# Designing a minibinder against Leptospira ribonuclease VapC

This site on the ribonuclease VapC from Leptospira posed a mixed chemical problem. Hydrophobic side chains lay beside charged ones and an exposed stretch of backbone, so a binder had to cover the greasy surface without leaving polar groups stranded.

Target sequence: MLIDSDVLIDYLRGYEKAIGWLHSISEPISISGYSYFELVEGCRNTKDLQRLEKFISVFEVLWLEEKEIQHALSILKINKFKNGMGFIDCLIGQTCISYKRRLYTFNLKHYKAFPGIKISKPYEK

Starting binder, 83 residues: MSYKEEAKKLIKEIKKLLKEGDKIKKENPDISELQINQLKKAKKLFEDIEKEVKKNKDDEKALKEYVEALEFVYHLVKNLIKQ

Predicted complex (target, then binder):
Amino acid sequence: MLIDSDVLIDYLRGYEKAIGWLHSISEPISISGYSYFELVEGCRNTKDLQRLEKFISVFEVLWLEEKEIQHALSILKINKFKNGMGFIDCLIGQTCISYKRRLYTFNLKHYKAFPGIKISKPYEK
Amino acid sequence: MSYKEEAKKLIKEIKKLLKEGDKIKKENPDISELQINQLKKAKKLFEDIEKEVKKNKDDEKALKEYVEALEFVYHLVKNLIKQ
């Protein structure tokens, strides 16, 4: 399974539904390297980063090859003006397709641009 | 319960789970490579946290963060070995 950055942000902020959900997962957890970039960018200081790194260290971090990045770029070109898709979401969506993993996220609107993508909400907010 | 006491309890429980996981890995050849790799990463994080708890026994703020990470490791390992 693949977890989007918004879920891990909720967890790190102490949101109880995120904690309960993550503690209930019984399958191996992965994160897109591009979600990792987004999480690092959101850290305010080195202490935030060190705390983040502990949790990321147990996840499999998934990266794209050049051809897959180019395919993500083609999806971005088609969808940029239709639905406001950002380049990070495009790379995360491509990661889900390339690795054939279900993405757990609250940002369902943008990922529908990827044919055959599997997405789910992890919990109700 | 203090964070120091909670960390000691979690460390004891995680050690028990990791020993159980080692048995399952030896006895069940069908365990996935992904599960094995995540268990290895969880074990490494646990060992690092255990060292930090020993170094920082009187730092309540640090111990709170270590307990948070230990709780995550506990649930992750427990759920992975139940499969």

All structures and outcomes here came from computational prediction, and none from an experiment.

The binder met the target with its second and third helices. Each design below was made from, and compared with, the best design so far.

## Q to N at position 38

Binder Q38, in helix 2, lay against target P28 and I29 and hydrogen-bonded to the backbone of I29 and V58. Predicted affinity fell sharply with the mutation, and no reliable binding mode emerged. Asparagine has the same amide but one fewer methylene, so it probably could not reach both backbone partners.

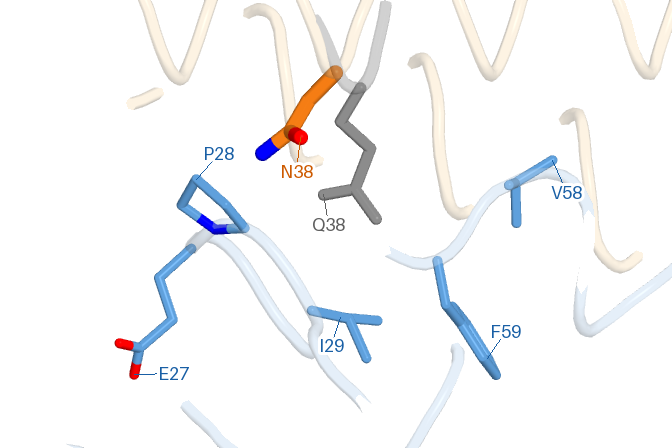
Q to N at position 38, overlaid on the earlier pose near target P28, I29 and V58, with the old side chain gray, the new one orange and the target blue. The close-ups each come from a single predicted structure, whose polar contacts are dashed; some don't hold up in repeat predictions, and the text doesn't count them.

## L to R at position 34 and K to R at position 41

In helix 2, L34 touched target P28, while K41 touched target V58 and hydrogen-bonded to the backbone of F59. The double mutant was predicted to outbind the start and became the best design so far.

R34 added a hydrogen bond to the target's P28 backbone and a salt bridge with E60, despite lying near positive R101. R41 stretched along target residues 57 to 60 and bonded to the V58 backbone. Arginine's reach and multiple donors plausibly suited this surface, though the pairing hid each mutation's share.

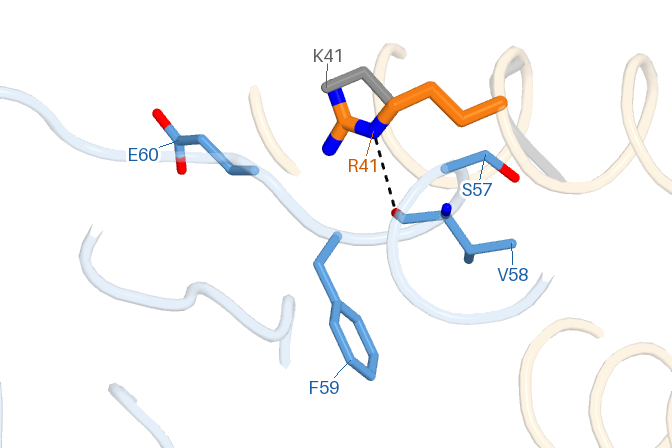
K to R at position 41, beside target S57, V58, F59 and E60.

## R to Y at position 34 and E to H at position 71

Binder R34 engaged target P28, E60 and R101, while E71 in helix 3 only grazed target H23. With these mutations, the binder was expected to bind much less tightly. Y34 kept only contact with target P28, and H71 stayed peripheral. Lost polar bonds or an ill-fitting ring could have contributed, but neither mutation was tested alone.

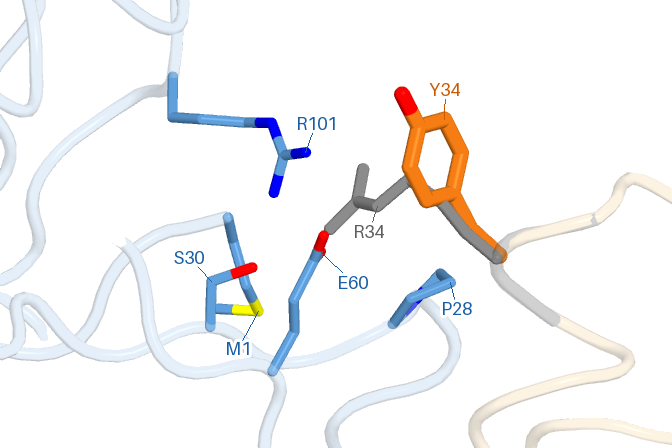
R to Y at position 34, near target P28, E60 and R101.

## A to L at position 69

Binder A69, in helix 3, scarcely reached target F55. Leucine made predicted binding tighter and was carried forward. L69 nestled against target K54 and F55, and binder E65 and F72 gained contacts with target R51 and L22, although a few contacts disappeared elsewhere. The larger hydrophobic side chain likely filled space that alanine had left empty.

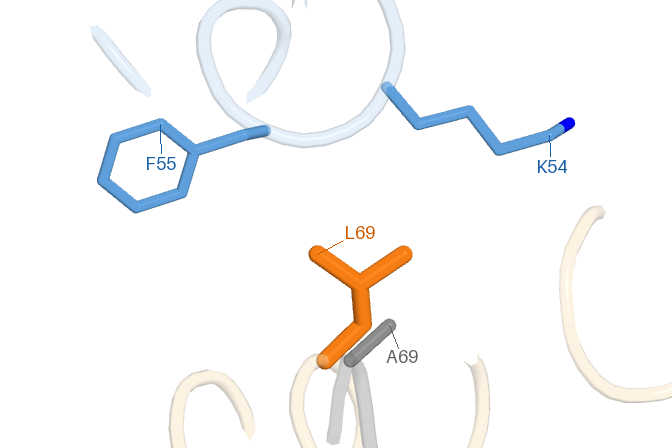
A to L at position 69, beside target K54 and F55.

## K to R at position 44

Binder K44, in helix 2, had no lasting contact with the target. The variant was judged likely to bind about as well as the best design so far, and was not kept. R44 found no partner either.

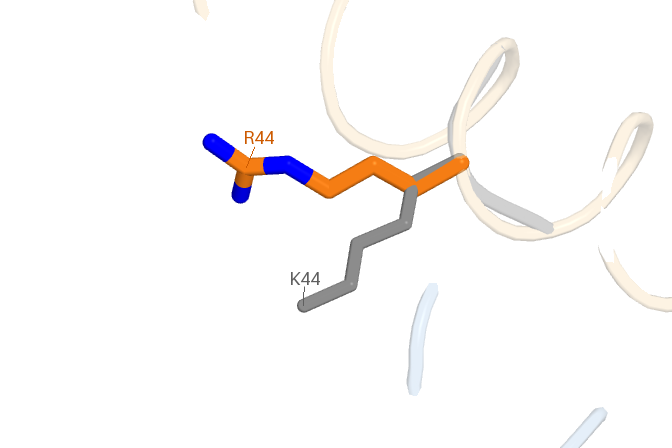
K to R at position 44, with no target residue close enough to draw.

## D to E at position 22 and D to N at position 58

Neither binder D22 in helix 1 nor D58 in a loop consistently touched the target. All told, the variant bound no differently in the prediction and was set aside. Both replacements remained off the interface.

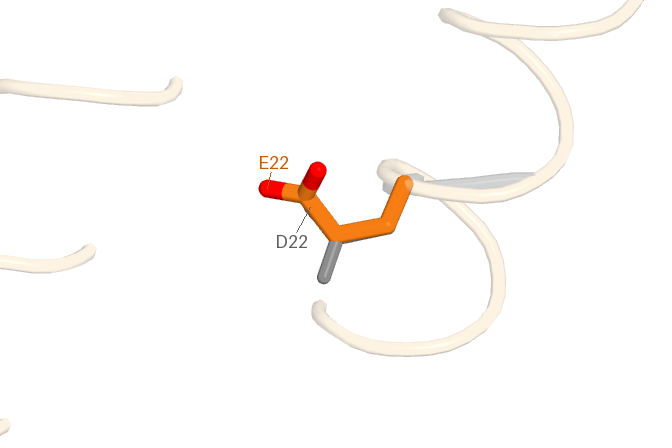
D to E at position 22, with no target residue nearby.

## D to E at position 22 and I to K at position 24

Binder D22 and I24 both sat in helix 1 without target partners. Computed affinity was maintained, so the best design so far stood. Neither new residue engaged the target, which probably explained why the added charge mattered little.

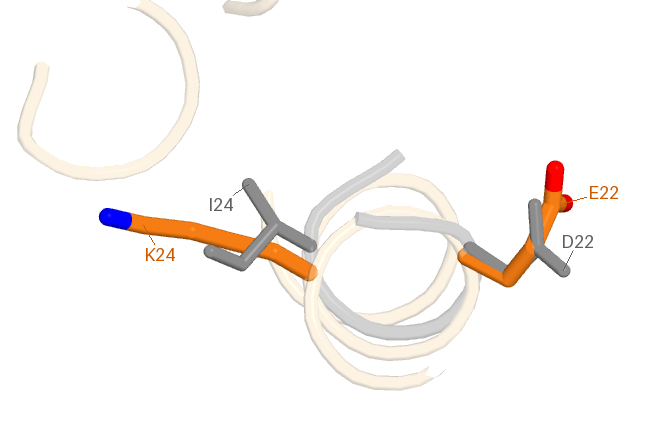
D to E at position 22 and I to K at position 24, with no target residue nearby.

## R to H at position 34 and R to Y at position 41

These binder arginines hydrogen-bonded to the target backbone at P28 and V58, and both contacted E60. The double mutant was predicted to underperform the best design so far by a wide margin. H34 still touched target P28 and hydrogen-bonded to E60, but Y41 touched only V58. Both backbone bonds were gone, perhaps because rings could not follow the paths of the flexible arginines.

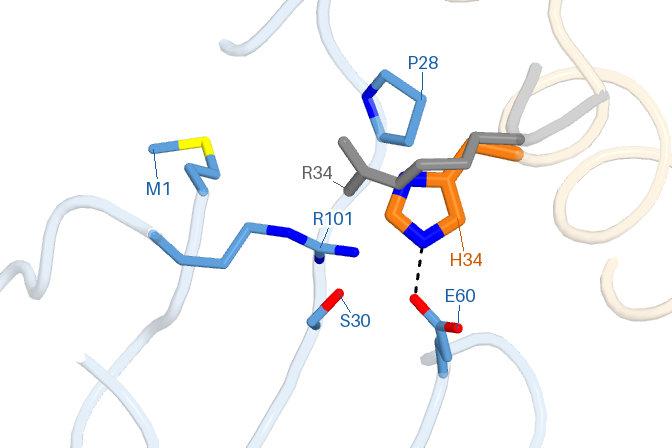
R to H at position 34, near target P28, E60 and R101.

## R to V at position 41

Binder R41 ran along target V58, F59 and E60. With valine, the binder was expected to bind far less tightly. V41 retained only contact with target V58, and new polar contacts elsewhere did not compensate. This single mutation suggested that position 41 needed length and a donor for the backbone.

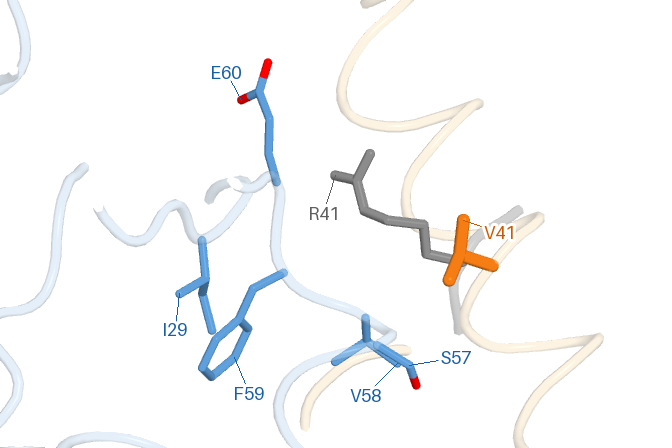
R to V at position 41, beside target V58, F59 and E60.

## R to Y at position 41, E to Y at 65, F to I at 72 and N to W at 79

Binder R41 bonded to the target's V58 backbone, and E65 touched target R51. F72 sat among target L22, F55, V58 and F59, while N79 bonded to the backbone of target H23 and I25. Together, the mutations made predicted binding much weaker, leaving no dependable model of the complex. Removing a central aromatic ring and two backbone-bonding side chains was probably too much, but no single cause could be assigned.

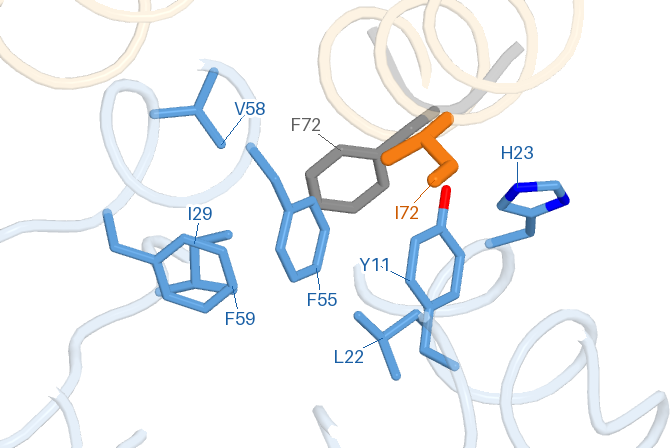
F to I at position 72, overlaid on the earlier pose among target L22, F55, V58 and F59.

## R to Q at position 34 and E to Q at position 71

Binder R34 bonded to target P28 and E60, while E71 brushed target H23. This variant was predicted to bind about as avidly as the best design so far, and was not adopted. Q34 kept only contact with target P28, and Q71 stayed marginal.

The salt bridge therefore looked dispensable. The earlier design with Y34 had lost the same bonds and fared far worse, which pointed to tyrosine's shape or the accompanying H71.

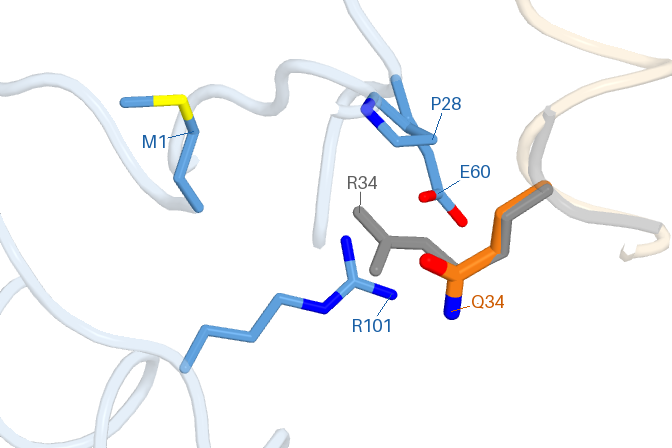
R to Q at position 34, near target P28, E60 and R101.

## K to D at position 61

Binder K61, in helix 3, had been near target K47 at the start but by now had no stable partner. The charge reversal left modelled binding essentially unchanged and was not kept. D61 made no lasting contact either.

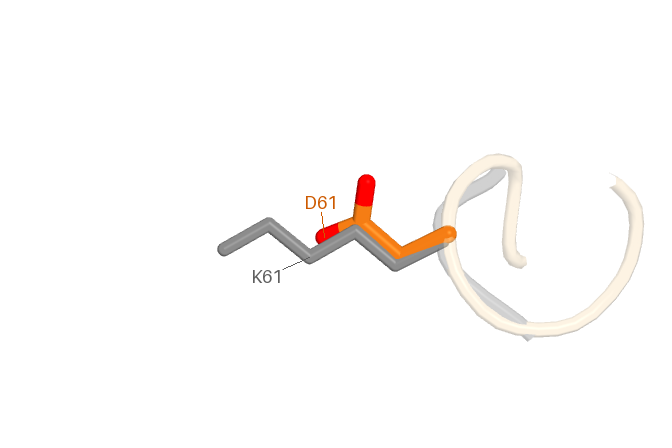
K to D at position 61, with no target residue in range.

## Q to T at position 35, K to Y at 40, K to D at 61 and E to I at 65

Binder Q35 touched target P28 and E65 touched target R51, while K40 and K61 had no partners. Predicted affinity increased, and all four mutations were carried forward.

T35 only skimmed target P28, Y40 remained free, D61 just reached target K47, and I65 rested against target R51. Binder F72 gained contact with target I29, while L76 lost I29 and V58. Isoleucine may have suited the hydrocarbon part of R51, but the contacts did not clearly explain the gain.

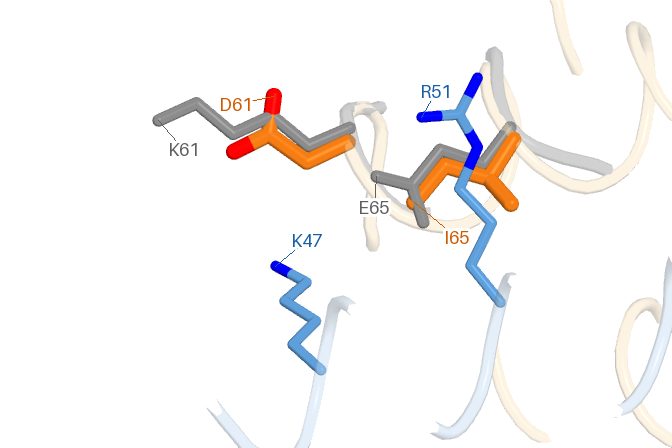
E to I at position 65 and K to D at position 61, near target R51 and K47.

## R to Q at position 41 and L to F at position 80

Binder R41 spanned target V58 to E60, and L80 in helix 3 touched target E27. The variant was predicted to fall far behind the best design so far. Q41 touched only target V58, and F80 had no lasting contact. As with valine and tyrosine at 41, the backbone bond vanished, a likely cause, although F80 may have contributed.

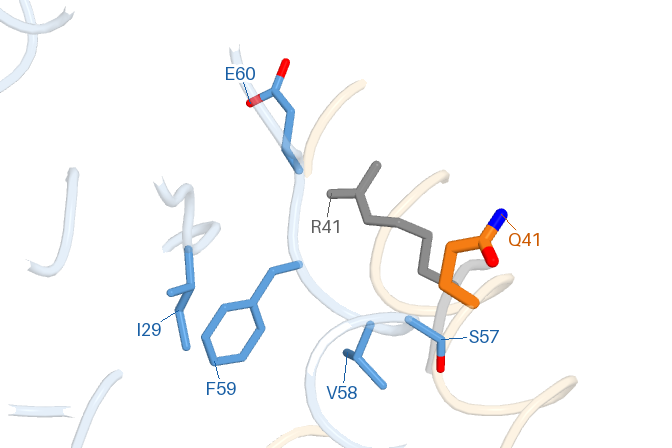
R to Q at position 41, beside target V58, F59 and E60.

## L to K at position 45 and I to L at position 65

Binder L45, in helix 2, lay against target K54 and V58, and I65 against target R51. With these mutations, the binder was expected to bind much less tightly.

K45 kept those contacts and added hydrogen bonds to target S57 and the K54 backbone, while L65 touched target R51 and K54. However, two salt bridges disappeared: binder D48 with target K54, and binder R34 with target E60. Placing a charge between a lysine and a valine may have cost more than the new bonds repaid, though L65 was not tested separately.

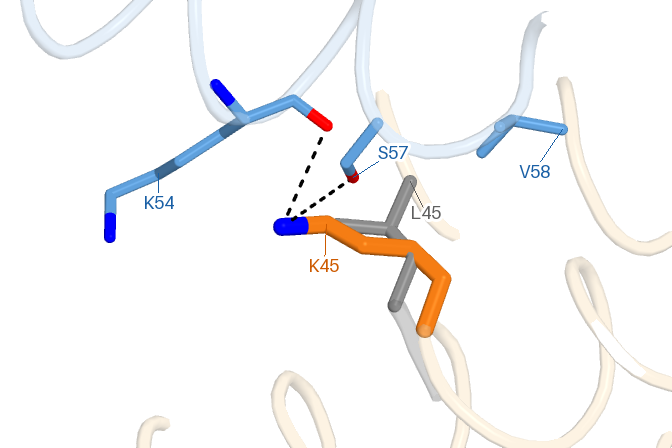
L to K at position 45, near target K54, S57 and V58.

## D to E at position 30

Binder D30 sat in a loop without a target partner. Glutamate made no appreciable difference to predicted binding and was not kept. It also stayed out of contact.

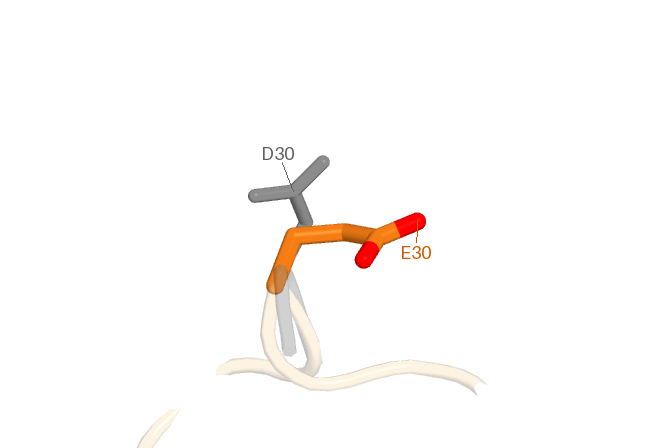
D to E at position 30, with no target residue nearby.

## What the predictions favored

The best design overall carried R34, T35, Y40, R41, D61, I65 and L69. It had a confidently modelled interface and was predicted to bind far better than the start.

Final binder: MSYKEEAKKLIKEIKKLLKEGDKIKKENPDISERTINQLYRAKKLFEDIEKEVKKNKDDEDALKIYVELLEFVYHLVKNLIKQ

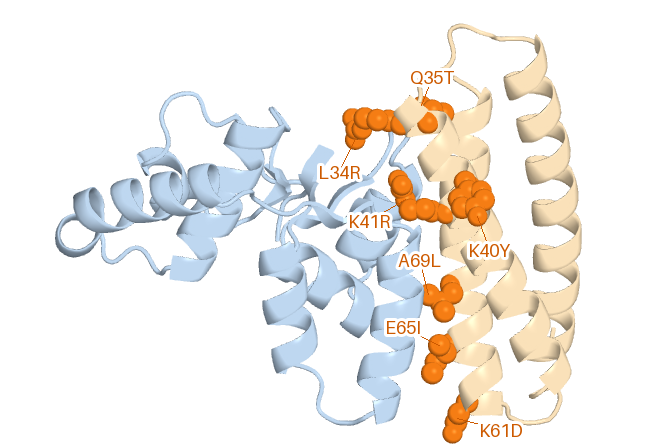
The final complex, with the target pale blue, the binder pale orange and the mutated side chains as orange spheres.

The predictions favored side chains long enough to hydrogen-bond to the target's exposed backbone at I29 and V58: glutamine at binder position 38 and arginine at 41. Beside them, they favored hydrophobic cover for target F55, V58 and the stem of K54, supplied by binder L45, L69 and F72, with the clearest evidence for L69.

Binder N79 bonded to the target backbone, while D48 and E68 paired with target K54 and R51, though none was tested alone. Binder position 34 accommodated arginine or glutamine, and mutations confined to residues off the interface changed little.

The clearest thing to avoid was shortening binder residue 38 or 41. Rings at 34 or 41 and lysine at 45 also looked unfavorable, though only in combination with other mutations.